The target is general stress protein 26 from Actinomycetes.

Target sequence: MAEQDQLKKVVDIISGSRFAMVTSRTADGHLVSRPLSLQETEFDGDLWFFVDRQADLLVQITMDPRVNVSVTGDGSWVSVAGRAEVVQDEAKAQELWNPYVAAWFAAEGSTDADAKDAGPAELGAVLVKVDGDTAEYWQSSGKVATAVSLVKARLTGGGATVTGENEVVELP

Starting minibinder: RKKKTPEERAEFEEFRAAARARLKSLGASEKTIETALFILDQRFKSTGSGEFDSDESLAEMIEAFERARRR

This is the structural model for those sequences.
Amino acid sequence: MAEQDQLKKVVDIISGSRFAMVTSRTADGHLVSRPLSLQETEFDGDLWFFVDRQADLLVQITMDPRVNVSVTGDGSWVSVAGRAEVVQDEAKAQELWNPYVAAWFAAEGSTDADAKDAGPAELGAVLVKVDGDTAEYWQSSGKVATAVSLVKARLTGGGATVTGENEVVELP
Amino acid sequence: RKKKTPEERAEFEEFRAAARARLKSLGASEKTIETALFILDQRFKSTGSGEFDSDESLAEMIEAFERARRR
Repeated sequence: MAEQDQLKKVVDIISGSRFAMVTSRTADGHLVSRPLSLQETEFDGDLWFFVDRQADLLVQITMDPRVNVSVTGDGSWVSVAGRAEVVQDEAKAQELWNPYVAAWFAAEGSTDADAKDAGPAELGAVLVKVDGDTAEYWQSSGKVATAVSLVKARLTGGGATVTGENEVVELP
Repeated sequence: RKKKTPEERAEFEEFRAAARARLKSLGASEKTIETALFILDQRFKSTGSGEFDSDESLAEMIEAFERARRR
């Protein structure tokens, strides 16, 4: 089906990227962005990030969860509109935690071999989930924006079907 | 980094209770309050003795909450 192919394209672009720009709203109303490391999972519409516990993003998303996640690939781009939340689930954090993330957070502090065994809380990493609502993607060869519903991906074939070159899909 | 004193930890717990009450009085949901307090907990743990600025931290939370309510 055409929408499943579009969704697979979004998945491929996201999975091929290690970083995303995450845009949030500041307390004084500005939209600001920063790069965050995408956590490798089977993409199901949720995007996962470990965020420094001192980052302004944590307060911003807690008070206003609306975010955009933009991903740039080689000749391709994805924009995900969604809602972010801080996740206080130690089991999920441990599931996603890995030596590369641990090394990245440890690098700001002292070099310590024991840091490789440290958990998220010990290294100041807070888990954030972005619940993606819609995604748009572009490819340089096509030059056509295509929107796909990320909610539909989770339901495997439910909801509205999108066809054509320039469509935006909203699901209930 | 200097380890926090028992006095500083007690002060943080008093601050934490005041922050909860303040956000509740402003109409924040229990979920928003619990998440805000979690962030404060993480930030307190990440700073050394004398480095946590409770006034600045609470002001940040309140300003962000009030801005979001106007939407």

Every structure and outcome here is a computational prediction, and none comes from an experiment.

How does E34G/F38Y/E63I compare with the starting design? Binder E34 grazes target Q88, F38 rests on target V86, Q88 and V126, and E63 meets target A27. Predicted affinity decreases. The model finds no reliable placement for this design, and the three mutations cannot be judged separately.

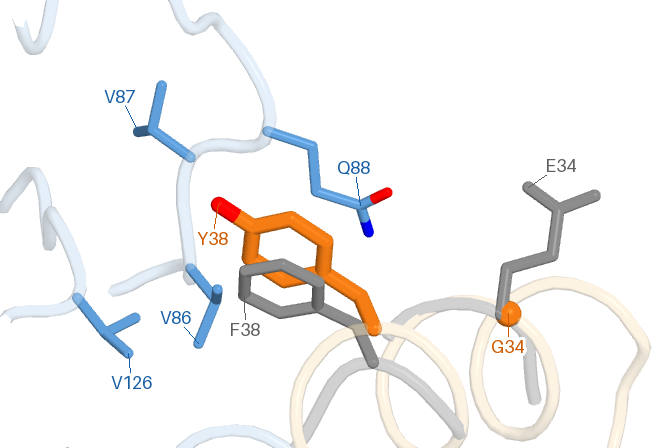
F38Y and E34G near target V86, Q88 and V126, with old side chains gray, new ones orange and target residues blue. In every panel, a dashed line is a polar contact in that particular model; the text counts only contacts that most of the models share.

What does F65L do to the starting design, whose F65 lies against target M63? The design is much less likely to bind, by the model. No dependable complex emerges, which suggests that leucine cannot replace the broad aromatic surface beside the methionine.

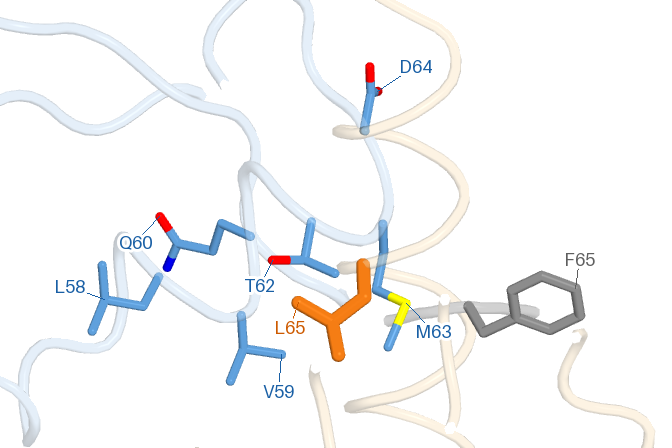
F65L near target M63, overlaid on the earlier pose.

How does E34Y/E60D/F65H fare? Binder E34 brushes target Q88, E60 touches target V59 near the like charge of target D56, and F65 meets target M63. It scores far below the start, with no convincing pose. A polar histidine may suit the methionine poorly, though the other mutations could also be responsible.

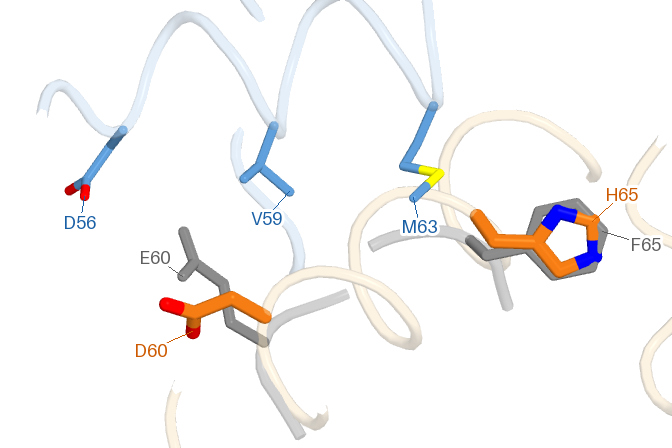
E60D and F65H near target D56, V59 and M63, overlaid on the earlier pose.

What follows from K31E/R43N/K45L? Binder K31 forms a salt bridge with target E85, R43 hydrogen-bonds to the backbone of target R53 and A55, and K45 skims target R53. Predicted affinity decreases sharply, and the binding mode becomes uncertain. Charge reversal beside target E85 and the loss of arginine's reach are both plausible causes.

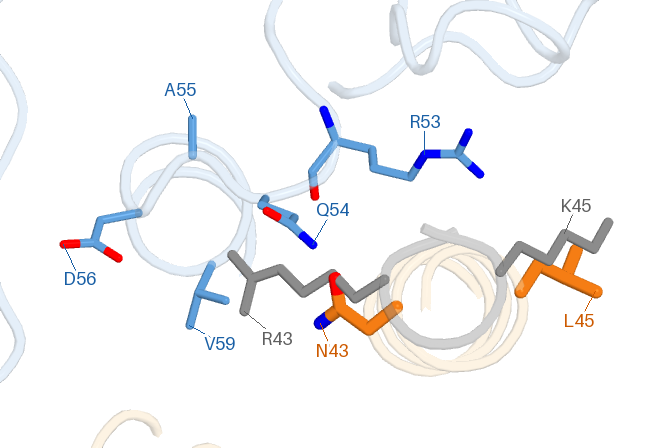
R43N and K45L near target R53, Q54, A55 and D56.

What happens with S46G, where the binder's serine leans on target R53 and hydrogen-bonds to target Q54? The design scores far above the start and becomes the current lead. Glycine only brushes those residues, so the contacts do not explain the gain. Removing the side chain may let the binder settle more comfortably against this loop.

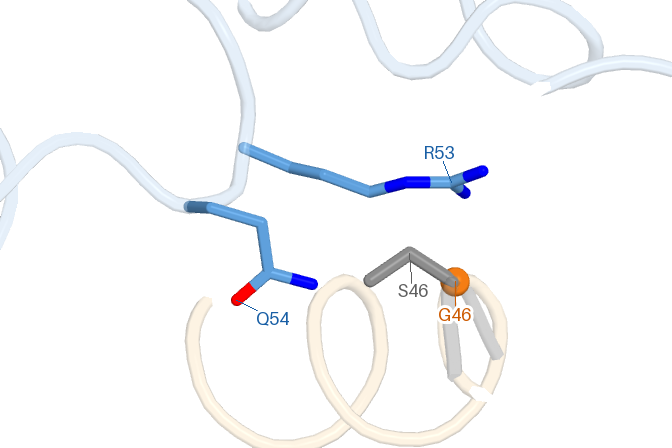
S46G beside target R53 and Q54.

How does G46F compare, replacing that glycine and its light contact with target R53 and Q54? It is less likely to bind than the current lead, by the model. The ring reaches target R53, E122, L123 and G124, and binder F38 gains target V126, but binder A68 loses target M63. Bulk here may shift the binder, so added contact need not mean a better fit.

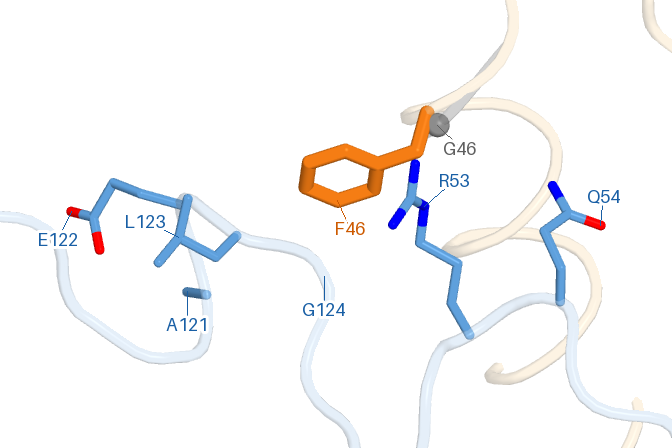
G46F near target R53, E122, L123 and G124.

What about F38W/M61V/F65Y? In the current lead, F38 contacts target V86 and Q88, M61 covers target V59 and M63, and F65 also meets that methionine. Predicted affinity decreases greatly. Binder W38 adds target V126 and Y65 keeps its partner, but V61 hardly reaches target M63. Binder E60 also loses target V59, and R67 its hydrogen bond to target A27. Shortening residue 61 may loosen this helix, although it is not tested alone.

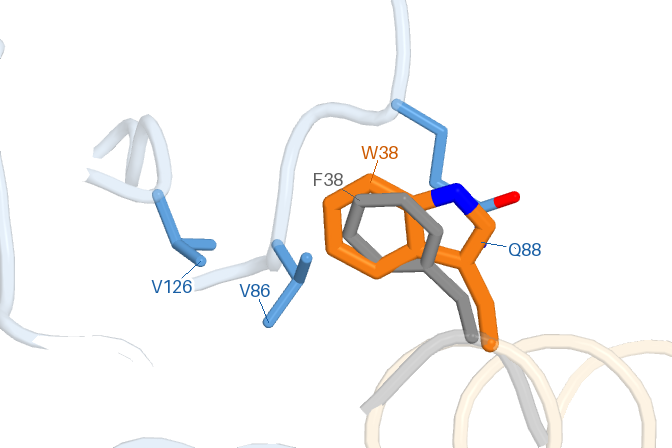
F38W against target V86, Q88 and V126.

Where does R1Y/I39F/Q42F land? Binder R1 grazes target S110, I39 nestles against target L58 and V59, and Q42 lies along target R53. It scores far below the current lead. The model cannot place it with confidence, perhaps because the new rings crowd the middle of the interface.

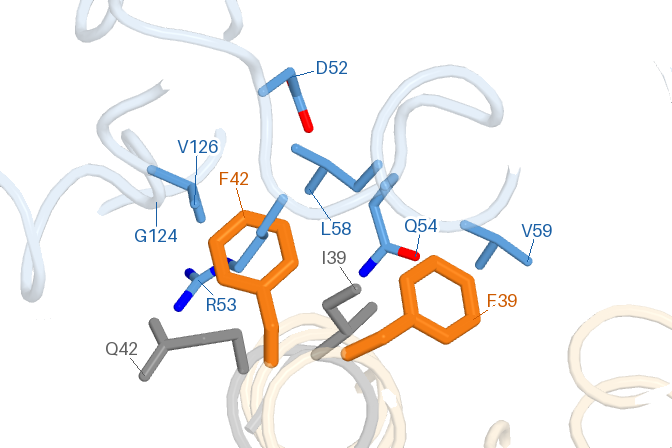
I39F and Q42F near target R53, L58 and V59, overlaid on the earlier pose.

What does F38W do alone, given that the binder's phenylalanine touches target V86 and Q88? Predicted affinity decreases. Tryptophan extends to target V126, while binder I39 loses target V59. The larger ring may gain its contact at a neighbor's expense in this setting.

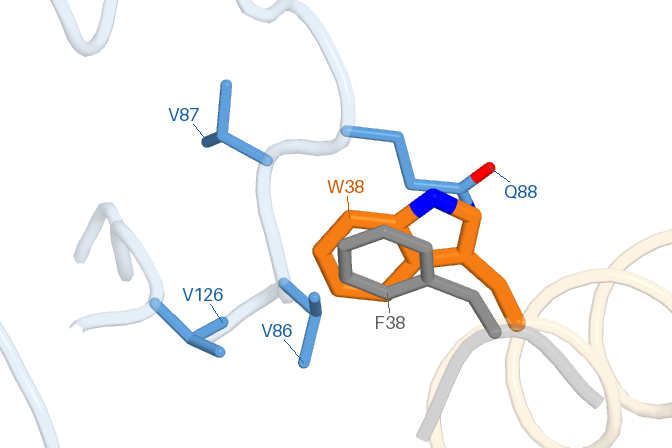
F38W beside target V86, Q88 and V126.

How does T32I/F38W/F65Y fare? Binder T32 and F65 both contact target M63, and F38 sits on target V86 and Q88. The design is more likely to bind, by the model, and becomes the current lead. Binder I32 and Y65 stay on target M63, W38 adds target V126, and Q42 gains a backbone hydrogen bond to target R53, though I39 loses target V59. Nonpolar isoleucine plausibly suits methionine better than threonine does, but no variant isolates it. Since F38W alone scores lower, its companions appear to matter.

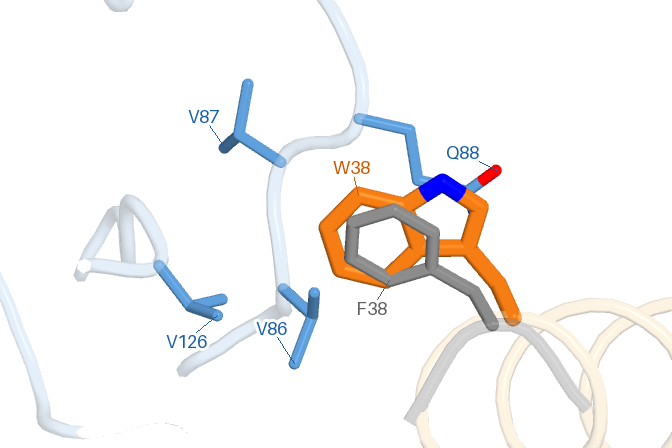
F38W next to target V86, Q88 and V126.

What is the effect of E60D, where the binder's glutamate touches target V59 close to target D56? It scores far below the current lead. Aspartate scarcely reaches the valine, and a new contact between binder A68 and target D64 does not compensate. The shorter side chain probably gives up nonpolar contact while keeping an unfavorable charge.

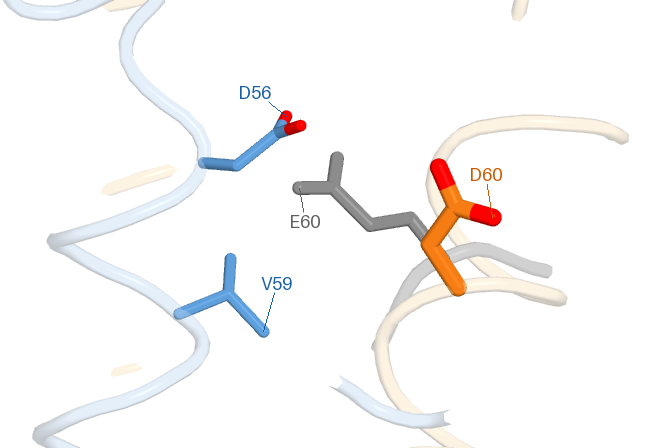
E60D near target D56 and V59.

How does I32Y change things, given that binder I32 rests against target M63? Predicted affinity decreases steeply. No trustworthy pose remains, suggesting that a site that accepts threonine or isoleucine lacks room for tyrosine.

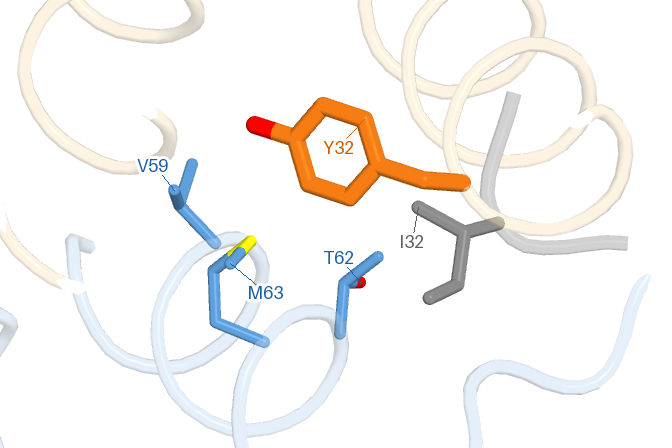
I32Y near target V59, T62 and M63.

What comes of I32R/A36Q/G46I? Binder I32 contacts target M63, A36 skims target T62 and M63, and G46 grazes target R53. The design is far less likely to bind, by the model, and has no settled placement. Each mutation enlarges a side chain close to the target, so crowding is plausible, but no single one can be blamed.

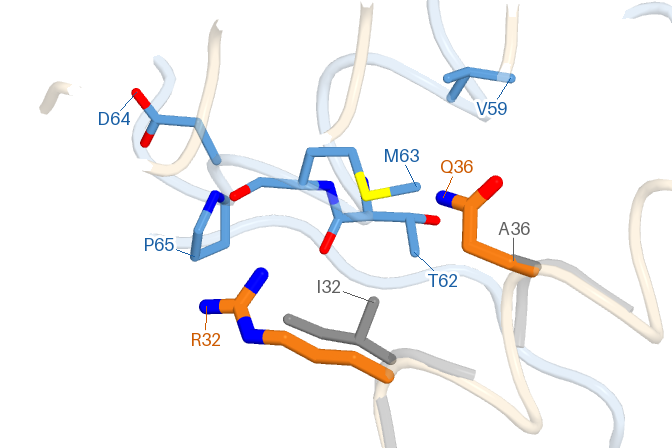
I32R and A36Q near target T62 and M63, overlaid on the earlier pose.

Where does I32T/W38F/E60R stand? Binder I32 meets target M63, W38 spans target V86, Q88 and V126, and E60 touches target V59 near target D56. It scores far below the current lead. Binder R60 forms a salt bridge with target D56 and I39 regains target V59, but T32 only brushes its neighbors and F38 misses target V126. Lost nonpolar contact may outweigh the new charge pair.

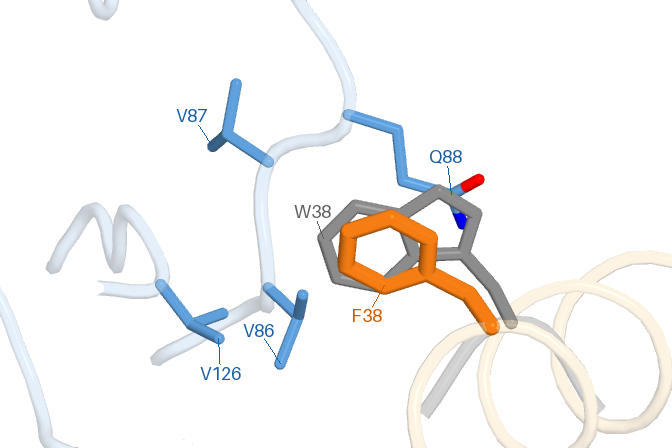
W38F beside target V86, Q88 and V126.

What does K31D/E60F/A68R bring? Binder K31 pairs with target E85, E60 sits by target D56 and V59, and A68 touches target M63. Predicted affinity decreases by a wide margin. Binder F60 covers target D56 and V59, R68 keeps the methionine, and R43 gains a salt bridge to target D56. However, binder D31 has no lasting partner, T35 loses target V86, and Q42 and R43 lose hydrogen bonds to target R53. An acid near target E85 or bulk elsewhere may be displacing the binder.

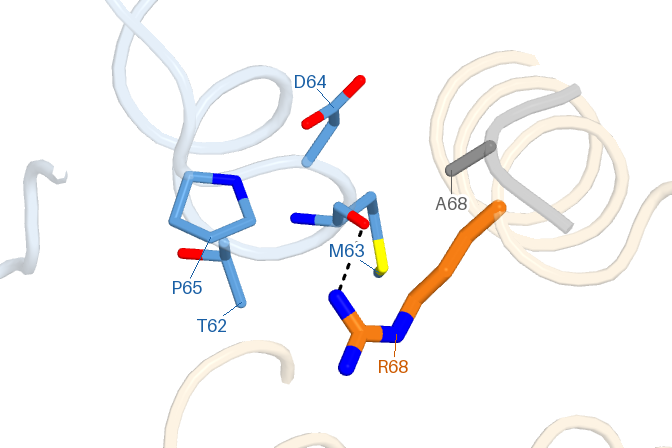
A68R near target T62, M63 and D64.

How does E56R/E60L/R67Q compare? Binder E56 has no consistent partner, E60 touches target V59 near target D56, and R67 lies on target A27, hydrogen-bonding to its backbone. The design scores above the current lead and takes its place. Binder R56 and R43 form salt bridges with target D56, L60 covers that aspartate and target V59, and Q67 meets target R25, A27 and G29. Binder I39 regains target V59, while the K31 salt bridge, the T35 contact with target V86 and the Q42 hydrogen bond disappear. Trading repulsion for attraction around target D56 is a likely reason, though the mutations share the credit.

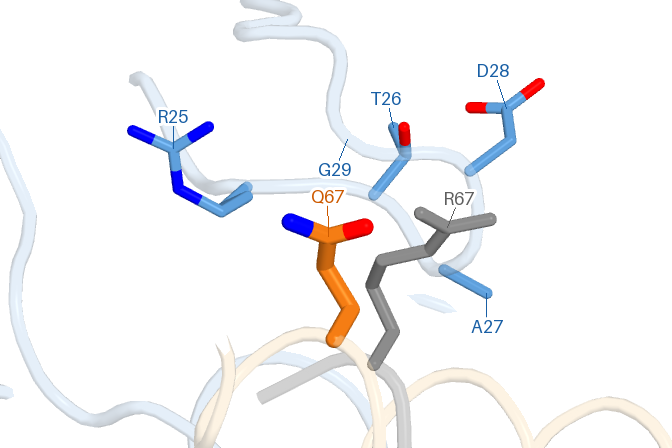
R67Q beside target R25, A27 and G29.

What happens with W38R, where the binder's tryptophan spans target V86, Q88 and V126? The design is much less likely to bind, by the model. Its position becomes uncertain, probably because a flexible, charged side chain is a poor cover for the valines.

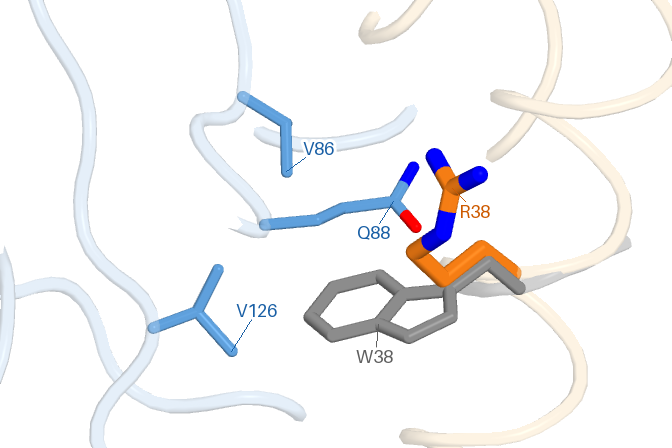
W38R near target V86, Q88 and V126, overlaid on the earlier pose.

What does A68D do, given that binder A68 lies against target M63 and D64? Predicted affinity decreases greatly. Aspartate makes only glancing contact with them, binder Q67 loses target R25 and G29, and R43 no longer rests against target Q54. An acid beside a methionine and another acid likely pushes this end of the helix away.

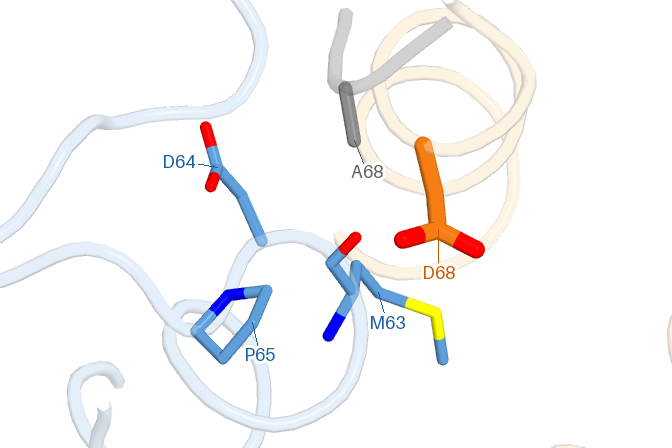
A68D near target M63 and D64.

The best design overall carries T32I/F38W/S46G/E56R/E60L/F65Y/R67Q. It scores far above the start, with a confidently predicted interface.

Final sequence: RKKKTPEERAEFEEFRAAARARLKSLGASEKIIETALWILDQRFKGTGSGEFDSDRSLALMIEAYEQARRR

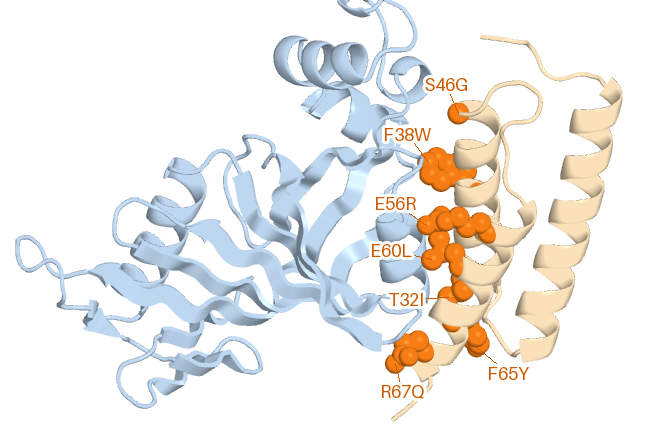
The final complex, with the target pale blue, the binder pale orange and side chains that differ from the start as orange spheres.

The predictions favor nonpolar cover for target L58, V59 and M63, supplied by binder I32, I39, L60, M61, A64 and A68, with an aromatic ring at binder position 65. Target V86, Q88 and V126 suit an aromatic at binder position 38, although tryptophan comes out ahead only alongside other mutations. Around target D56, the best design offers arginines at binder positions 43 and 56 and an uncharged residue at 60. Glycine is preferred at binder position 46, by target R53 and Q54, and binder Q67 fits the region around target A27.

The predictions disfavor aspartate at binder positions 60 and 68, arginine at 38, leucine at 65, and large rings at 32 and 46. Shortening binder M61 or R43, placing an acid at 31 and adding rings at 39 and 42 also look risky, though those changes appear only in combinations.